Changing a minibinder against a PAC2 family protein

The target is a PAC2 family protein from Actinomycetota.

Target sequence: MGRVPIEIDEVLSVYWDEFPPLRNPVLLVALRGLFDIGGVATSALDWMVKEREATVVADIDPDPFFDFTQERPEAYLDGEGMRQIRWPENEFCVVRYPEGARDLVLLNGVEPHLGWPAFTSCVLAVARGLGCNLVVSLGAAAEQVPHTRVPFVVGSTTNDDLAARLGLQRPQYQGPTGVAGVLLQTLDTAGVASVSLRVGVPHYLMNAQHPKSAAALLQHLQHVLGIPTDHATLGDEISRWQELHDGAVEGDPQAAAYVAMLERRHDHLTETMMPTADDLAAELEEFLRGQSDQD

Starting binder: GDYEIFYEVQKALSKMSEEEKLEFFKEFLRFAAKNPDDDGGLSREEVKFLAKLLKKYGDVDISEEQADFIMSMIMNW

All structures and binding outcomes here are predictions, with no measured affinities behind them.

The first mutant, F28H with L29F, is predicted to weaken binding. In the starting binder, Phe28 rests against the target's His203 and Tyr204, while Leu29 sits among its Tyr204, Ala255, Tyr258 and Val259. The mutant cannot be placed reliably, so lost hydrophobic surface at 28 and crowding at 29 are only possible explanations.

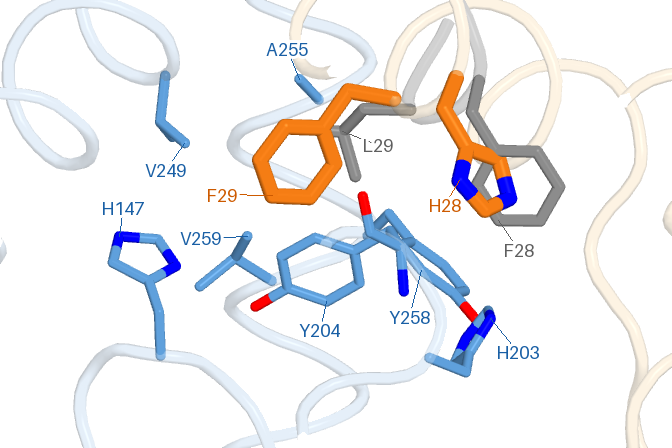
F28H and L29F near target His203, Tyr204 and Tyr258, with old side chains gray, new ones orange and target residues blue. Each close-up shows one of several predicted models, with close polar atoms joined by dashes; the description keeps to bonds found in a majority of the models.

With L29I and K34Q, the modelled interaction gets stronger. Binder Ile29 keeps target Tyr204, Ala255 and Tyr258 but loses Val259, and Gln34 only grazes target Gln254, as the lysine did. Elsewhere, binder Met75 gains contact with target His203. Neither change clearly explains the gain, but this mutant becomes the template.

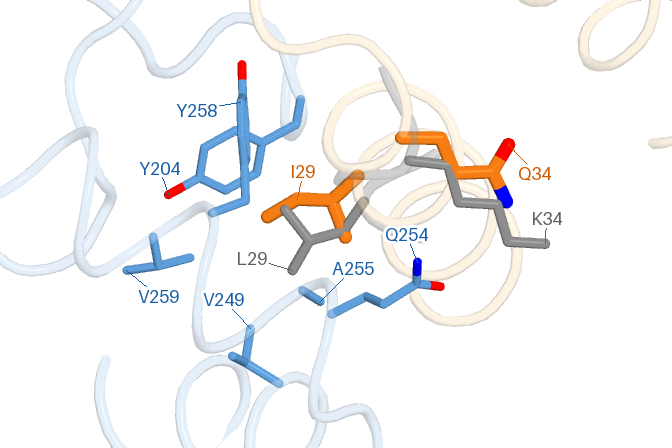
L29I and K34Q with target Tyr204, Gln254, Ala255 and Tyr258.

F28Y plus I29Y is predicted to weaken binding greatly. Both original side chains touch target Tyr204, and with two tyrosines there is no trustworthy pose. A large ring at 29 also appeared in the first mutant, which suggests limited room there, though neither mutant tests it alone.

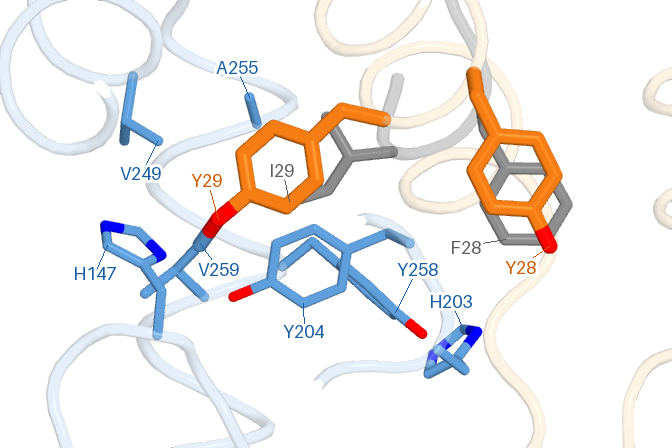
F28Y and I29Y with target His203, Tyr204, Ala255 and Tyr258.

M71V and W77K leave predicted binding about the same, so the template stays. Binder Met71 lay against target Met206, and the terminal Trp77 against target Phe35, Gly139, Ala140, Ala141 and Arg198. Neither replacement holds a steady contact. A new hydrogen bond from binder Asn76 to target Glu143 may compensate in part.

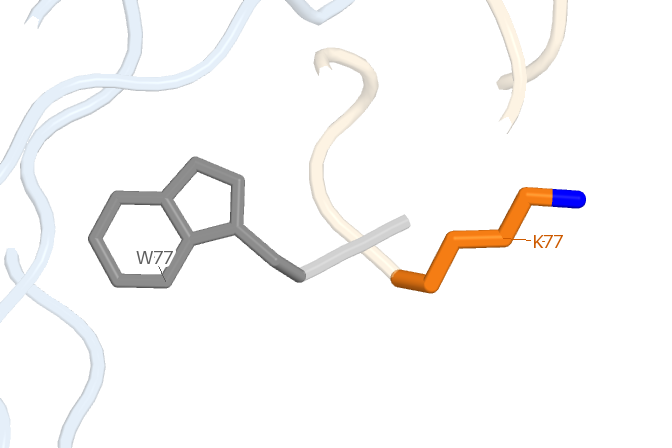
W77K, with the old binder laid onto the new pose and no target residue near enough to draw.

W77L alone weakens the modelled interaction. The smaller leucine reaches only target Phe35 and Ala141, and its backbone no longer bonds to Arg198. Binder Asn76 picks up target Tyr173, but binder Ile74 loses its backbone hydrogen bond with target Ala142, and binder Met75 leaves target His203. Being hydrophobic seems insufficient at this position.

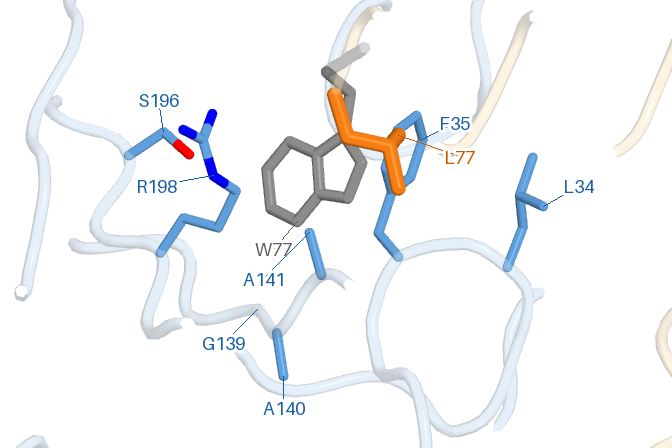
W77L with target Phe35, Ala141 and Arg198.

The pair Q10W and K11E is predicted to weaken binding. In the binder's first helix, Gln10 touched target Gly33, whereas the tryptophan leans on target Ile37. Binder Lys11 donated a hydrogen bond to the backbone of target Gln70, which a charged glutamate cannot do. Binder Trp77 also loses its bond to target Arg198, so there are several candidate causes.

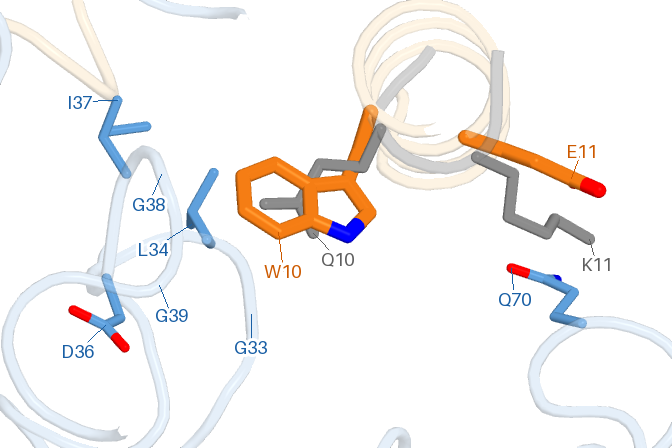
Q10W and K11E with target Gly33, Ile37 and Gln70.

For F6A with W77Q, modelled binding is essentially unchanged and the template is retained. Binder Ala6 gives up target Gly33 but keeps Leu34, which binder Tyr7 now touches too. Binder Gln77 preserves contact with target Phe35 and Ala141 and the backbone bond to Arg198. Neighbouring residues may be making up for the missing rings.

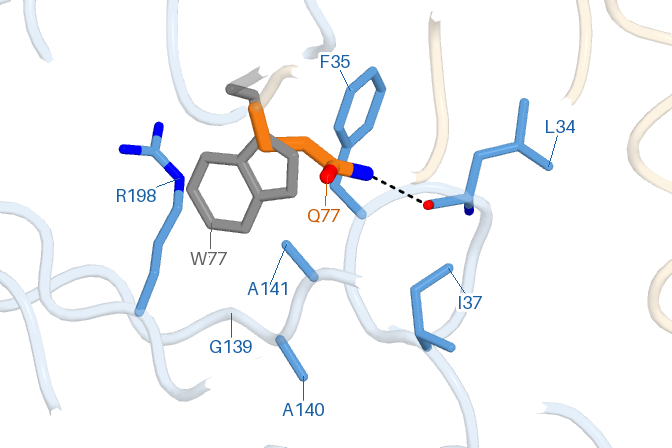
W77Q with target Phe35, Ala141 and Arg198.

A33R together with L50F makes the modelled interaction much weaker. Binder Ala33 fits against target Gln254 and Tyr258, and binder Leu50, in the third helix, against target Met206. Both replacements are bulkier and could crowd the interface or disturb the fold, but without a dependable pose the cause stays open.

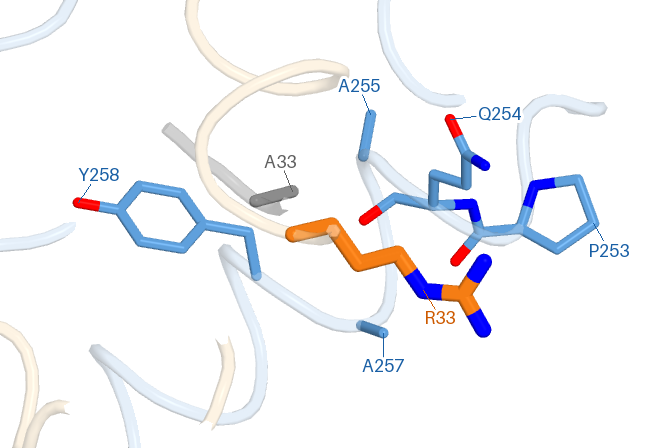
A33R with target Gln254, Ala255 and Tyr258.

Combining F6A with W77H makes little difference to predicted binding, and neither change is kept. Binder His77 trades the tryptophan's site for target Tyr173, while binder Asn76 moves onto target Ala141. Binder Tyr7 and Gln10 join Ala6 against target Leu34. The tail appears to have more than one workable arrangement.

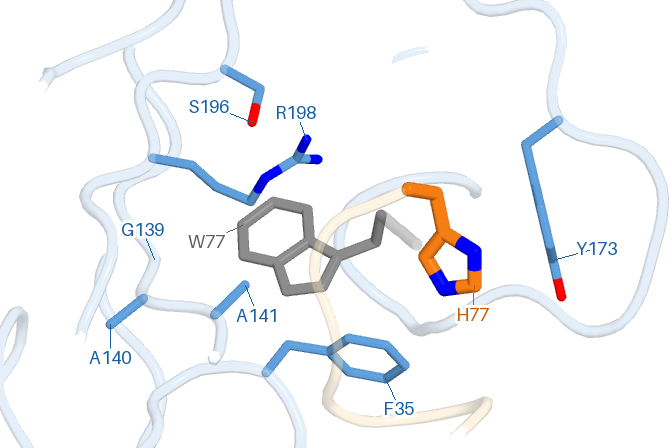
W77H with target Phe35, Ala141, Tyr173 and Arg198.

On its own, W77E is predicted to weaken binding. The glutamate keeps only Phe35 of the tryptophan's target partners and hydrogen bonds to the backbone of target Gly178. Binder Tyr3 loses its bond to target Thr177. As with leucine, the binder's Ile74 and Met75 lose their hold on target Ala142 and His203, so the cost may lie in unsettling the surrounding segment.

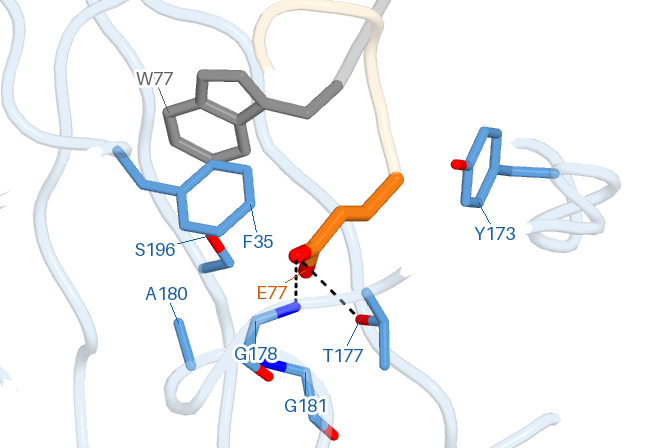
W77E with target Phe35, Thr177 and Gly178.

The modelled interaction gets weaker with F24H. Phe24, in the binder's second helix, lies against target Asn207, and histidine keeps that contact while adding a hydrogen bond. The contacts therefore don't explain the loss. Perhaps burying a more polar ring costs more than the bond returns.

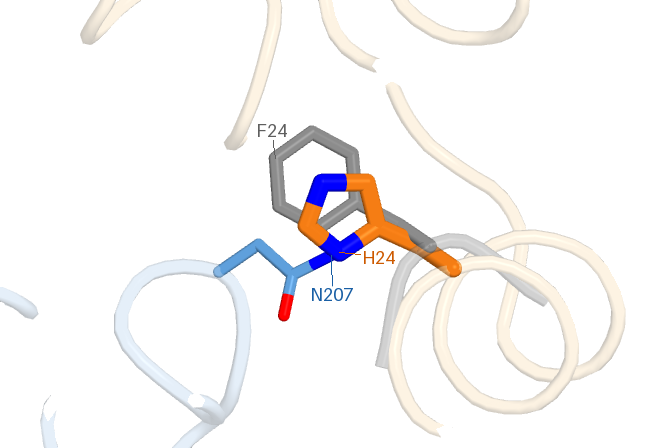
F24H beside target Asn207.

F28I with D38T is also predicted to weaken binding, and gives no reliable pose. Binder Asp38, in a loop, only brushed target Arg265, whereas binder Phe28 lay against target His203 and Tyr204. A branched isoleucine may be a poor substitute for that flat ring, although the loop change could contribute.

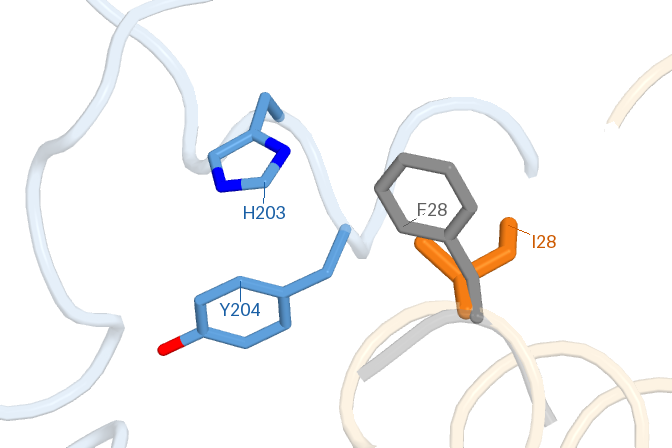
F28I with target His203 and Tyr204.

L13F and F28P together weaken the modelled interaction severely. Binder Leu13 touched target Asn207, but the mutant's placement is too uncertain to show new contacts. Proline at 28 is the natural suspect: it removes the ring beside target His203 and Tyr204 and cannot donate the backbone hydrogen bond that a helix needs.

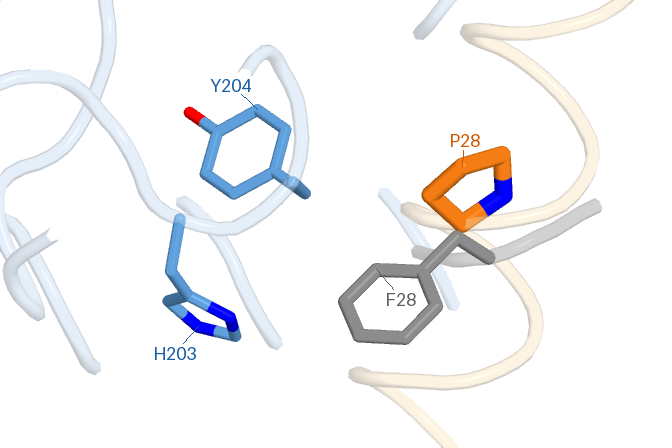
F28P with target His203 and Tyr204.

L13F by itself is predicted to strengthen binding and becomes the template, which points to proline as the previous mutant's problem. Binder Phe13 meets target Asn207 as leucine did, presumably with a broader surface. Binder Tyr3 also shifts, exchanging its hydrogen bond to target Thr177 for one to Glu111 and settling against His113. The gain may be partly indirect.

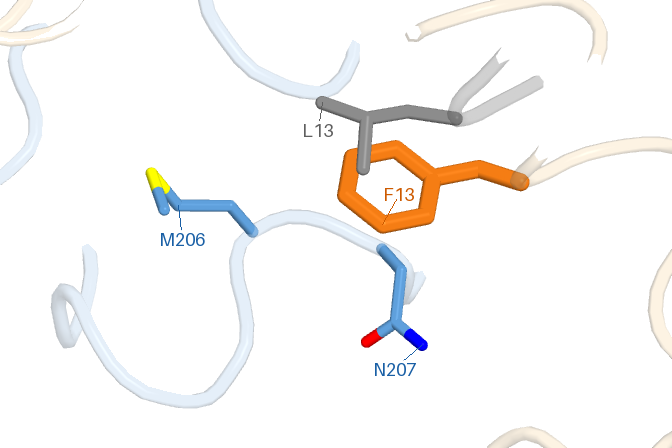
L13F with target Met206 and Asn207.

With F25Q and F28Y, the modelled interaction gets stronger, and both changes enter the template. Binder Phe25 touched target Tyr204, Leu205, His245, Ala248 and Val249. Glutamine keeps only Leu205 of these, but reaches target Asn207 and hydrogen bonds to it. Binder Tyr28 retains the phenylalanine's packing and adds a hydrogen bond to target His203, while binder Tyr7 gains one to target Glu71.

Well-placed polar groups plausibly suit this partly polar target loop, though the two changes cannot be credited separately. Tyrosine is evidently tolerated at 28 here, which casts more suspicion on I29Y in the earlier pairing.

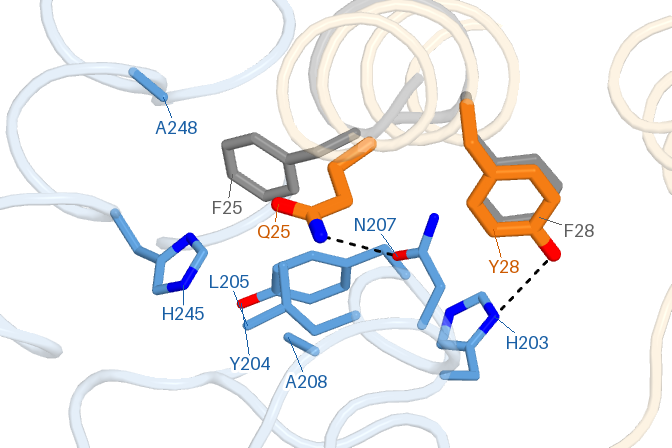
F25Q and F28Y with target His203, Tyr204, Leu205 and Asn207.

I29L plus V60L is predicted to strengthen binding and is carried forward. Restoring binder Leu29 recovers target Val259, and binder Tyr28 now reaches target Met206, although the binder's Lys21 and Gln25 stop packing against target Asn207. Binder position 60, in a loop, has no steady target contact before or after. Leucine may fit better at 29, but the opposite swap was also part of a gain, so the preference is uncertain.

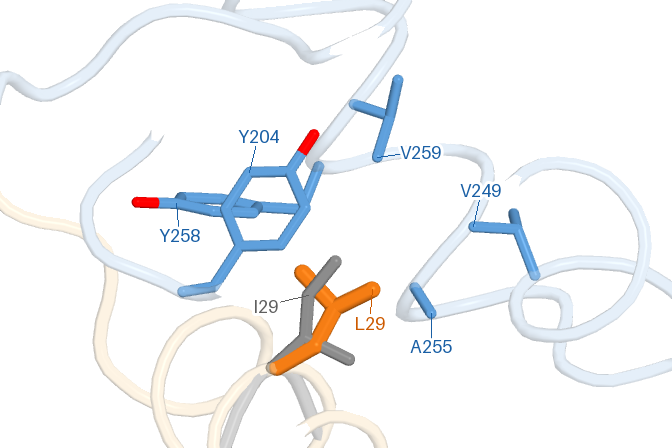
I29L with target Tyr204, Ala255, Tyr258 and Val259.

F6I with Y28M gives a weaker modelled interaction. Binder Ile6 keeps target Leu34 but loses Gly33, and several contacts around the first helix rearrange. Binder Met28 touches only target Tyr204, giving up Met206 and both the packing and the hydrogen bond with His203. Since mutants with alanine at 6 held level, the lost tyrosine is the likelier cause, though it is not isolated.

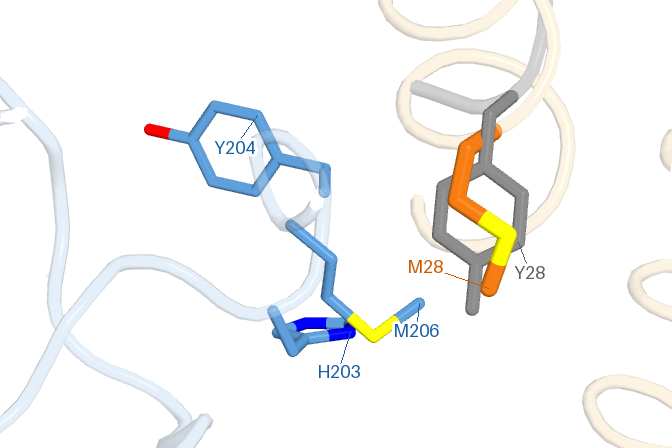
Y28M with target His203, Tyr204 and Met206.

The best design is the template carrying L13F, F25Q, F28Y, K34Q and V60L, with Leu29 back as it began. It is predicted to bind far more strongly than the starting binder, and its interface is modelled with confidence.

Final binder: GDYEIFYEVQKAFSKMSEEEKLEFQKEYLRFAAQNPDDDGGLSREEVKFLAKLLKKYGDLDISEEQADFIMSMIMNW

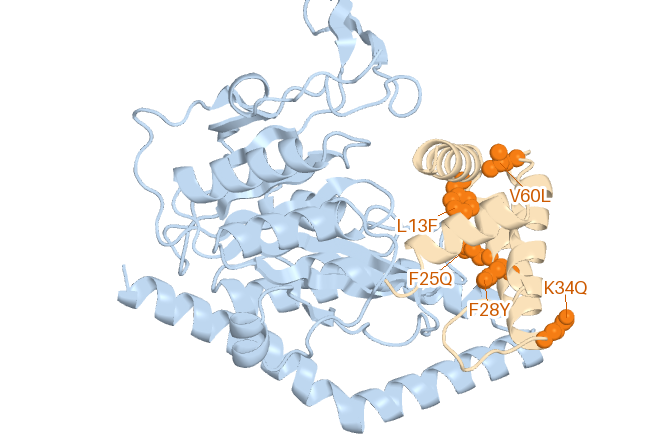
The final complex, with the target pale blue, the binder pale orange and side chains that differ from the start as orange spheres.

The predictions favor a binder whose second helix fits closely against the target loop from His203 to Asn207 and the target helix carrying Tyr258. On the binder, that means phenylalanine or tyrosine at 28, leucine or isoleucine at 29, and probably a small residue at 33. Around target Asn207, they favor phenylalanine at binder positions 13 and 24, with Gln25 supplying a hydrogen bond when paired with Tyr28. Binder Arg30 forms a salt bridge with target Asp252, though it is never varied.

The binder's first helix adds the unvaried Tyr3 and Tyr7 near target His113, with position 6 apparently more forgiving. At the other end, the modelled tail uses backbone hydrogen bonds to target Ala142 and Arg198. Trp77 suits that site, although lysine, glutamine and histidine each hold level alongside a second change.

The predictions argue against histidine at binder position 24, leucine or glutamate at 77, and proline at 28. On the less certain evidence of paired changes, they also disfavor histidine, isoleucine or methionine at 28, aromatic rings at 29, added bulk at 33 and 50, and Trp10 combined with Glu11.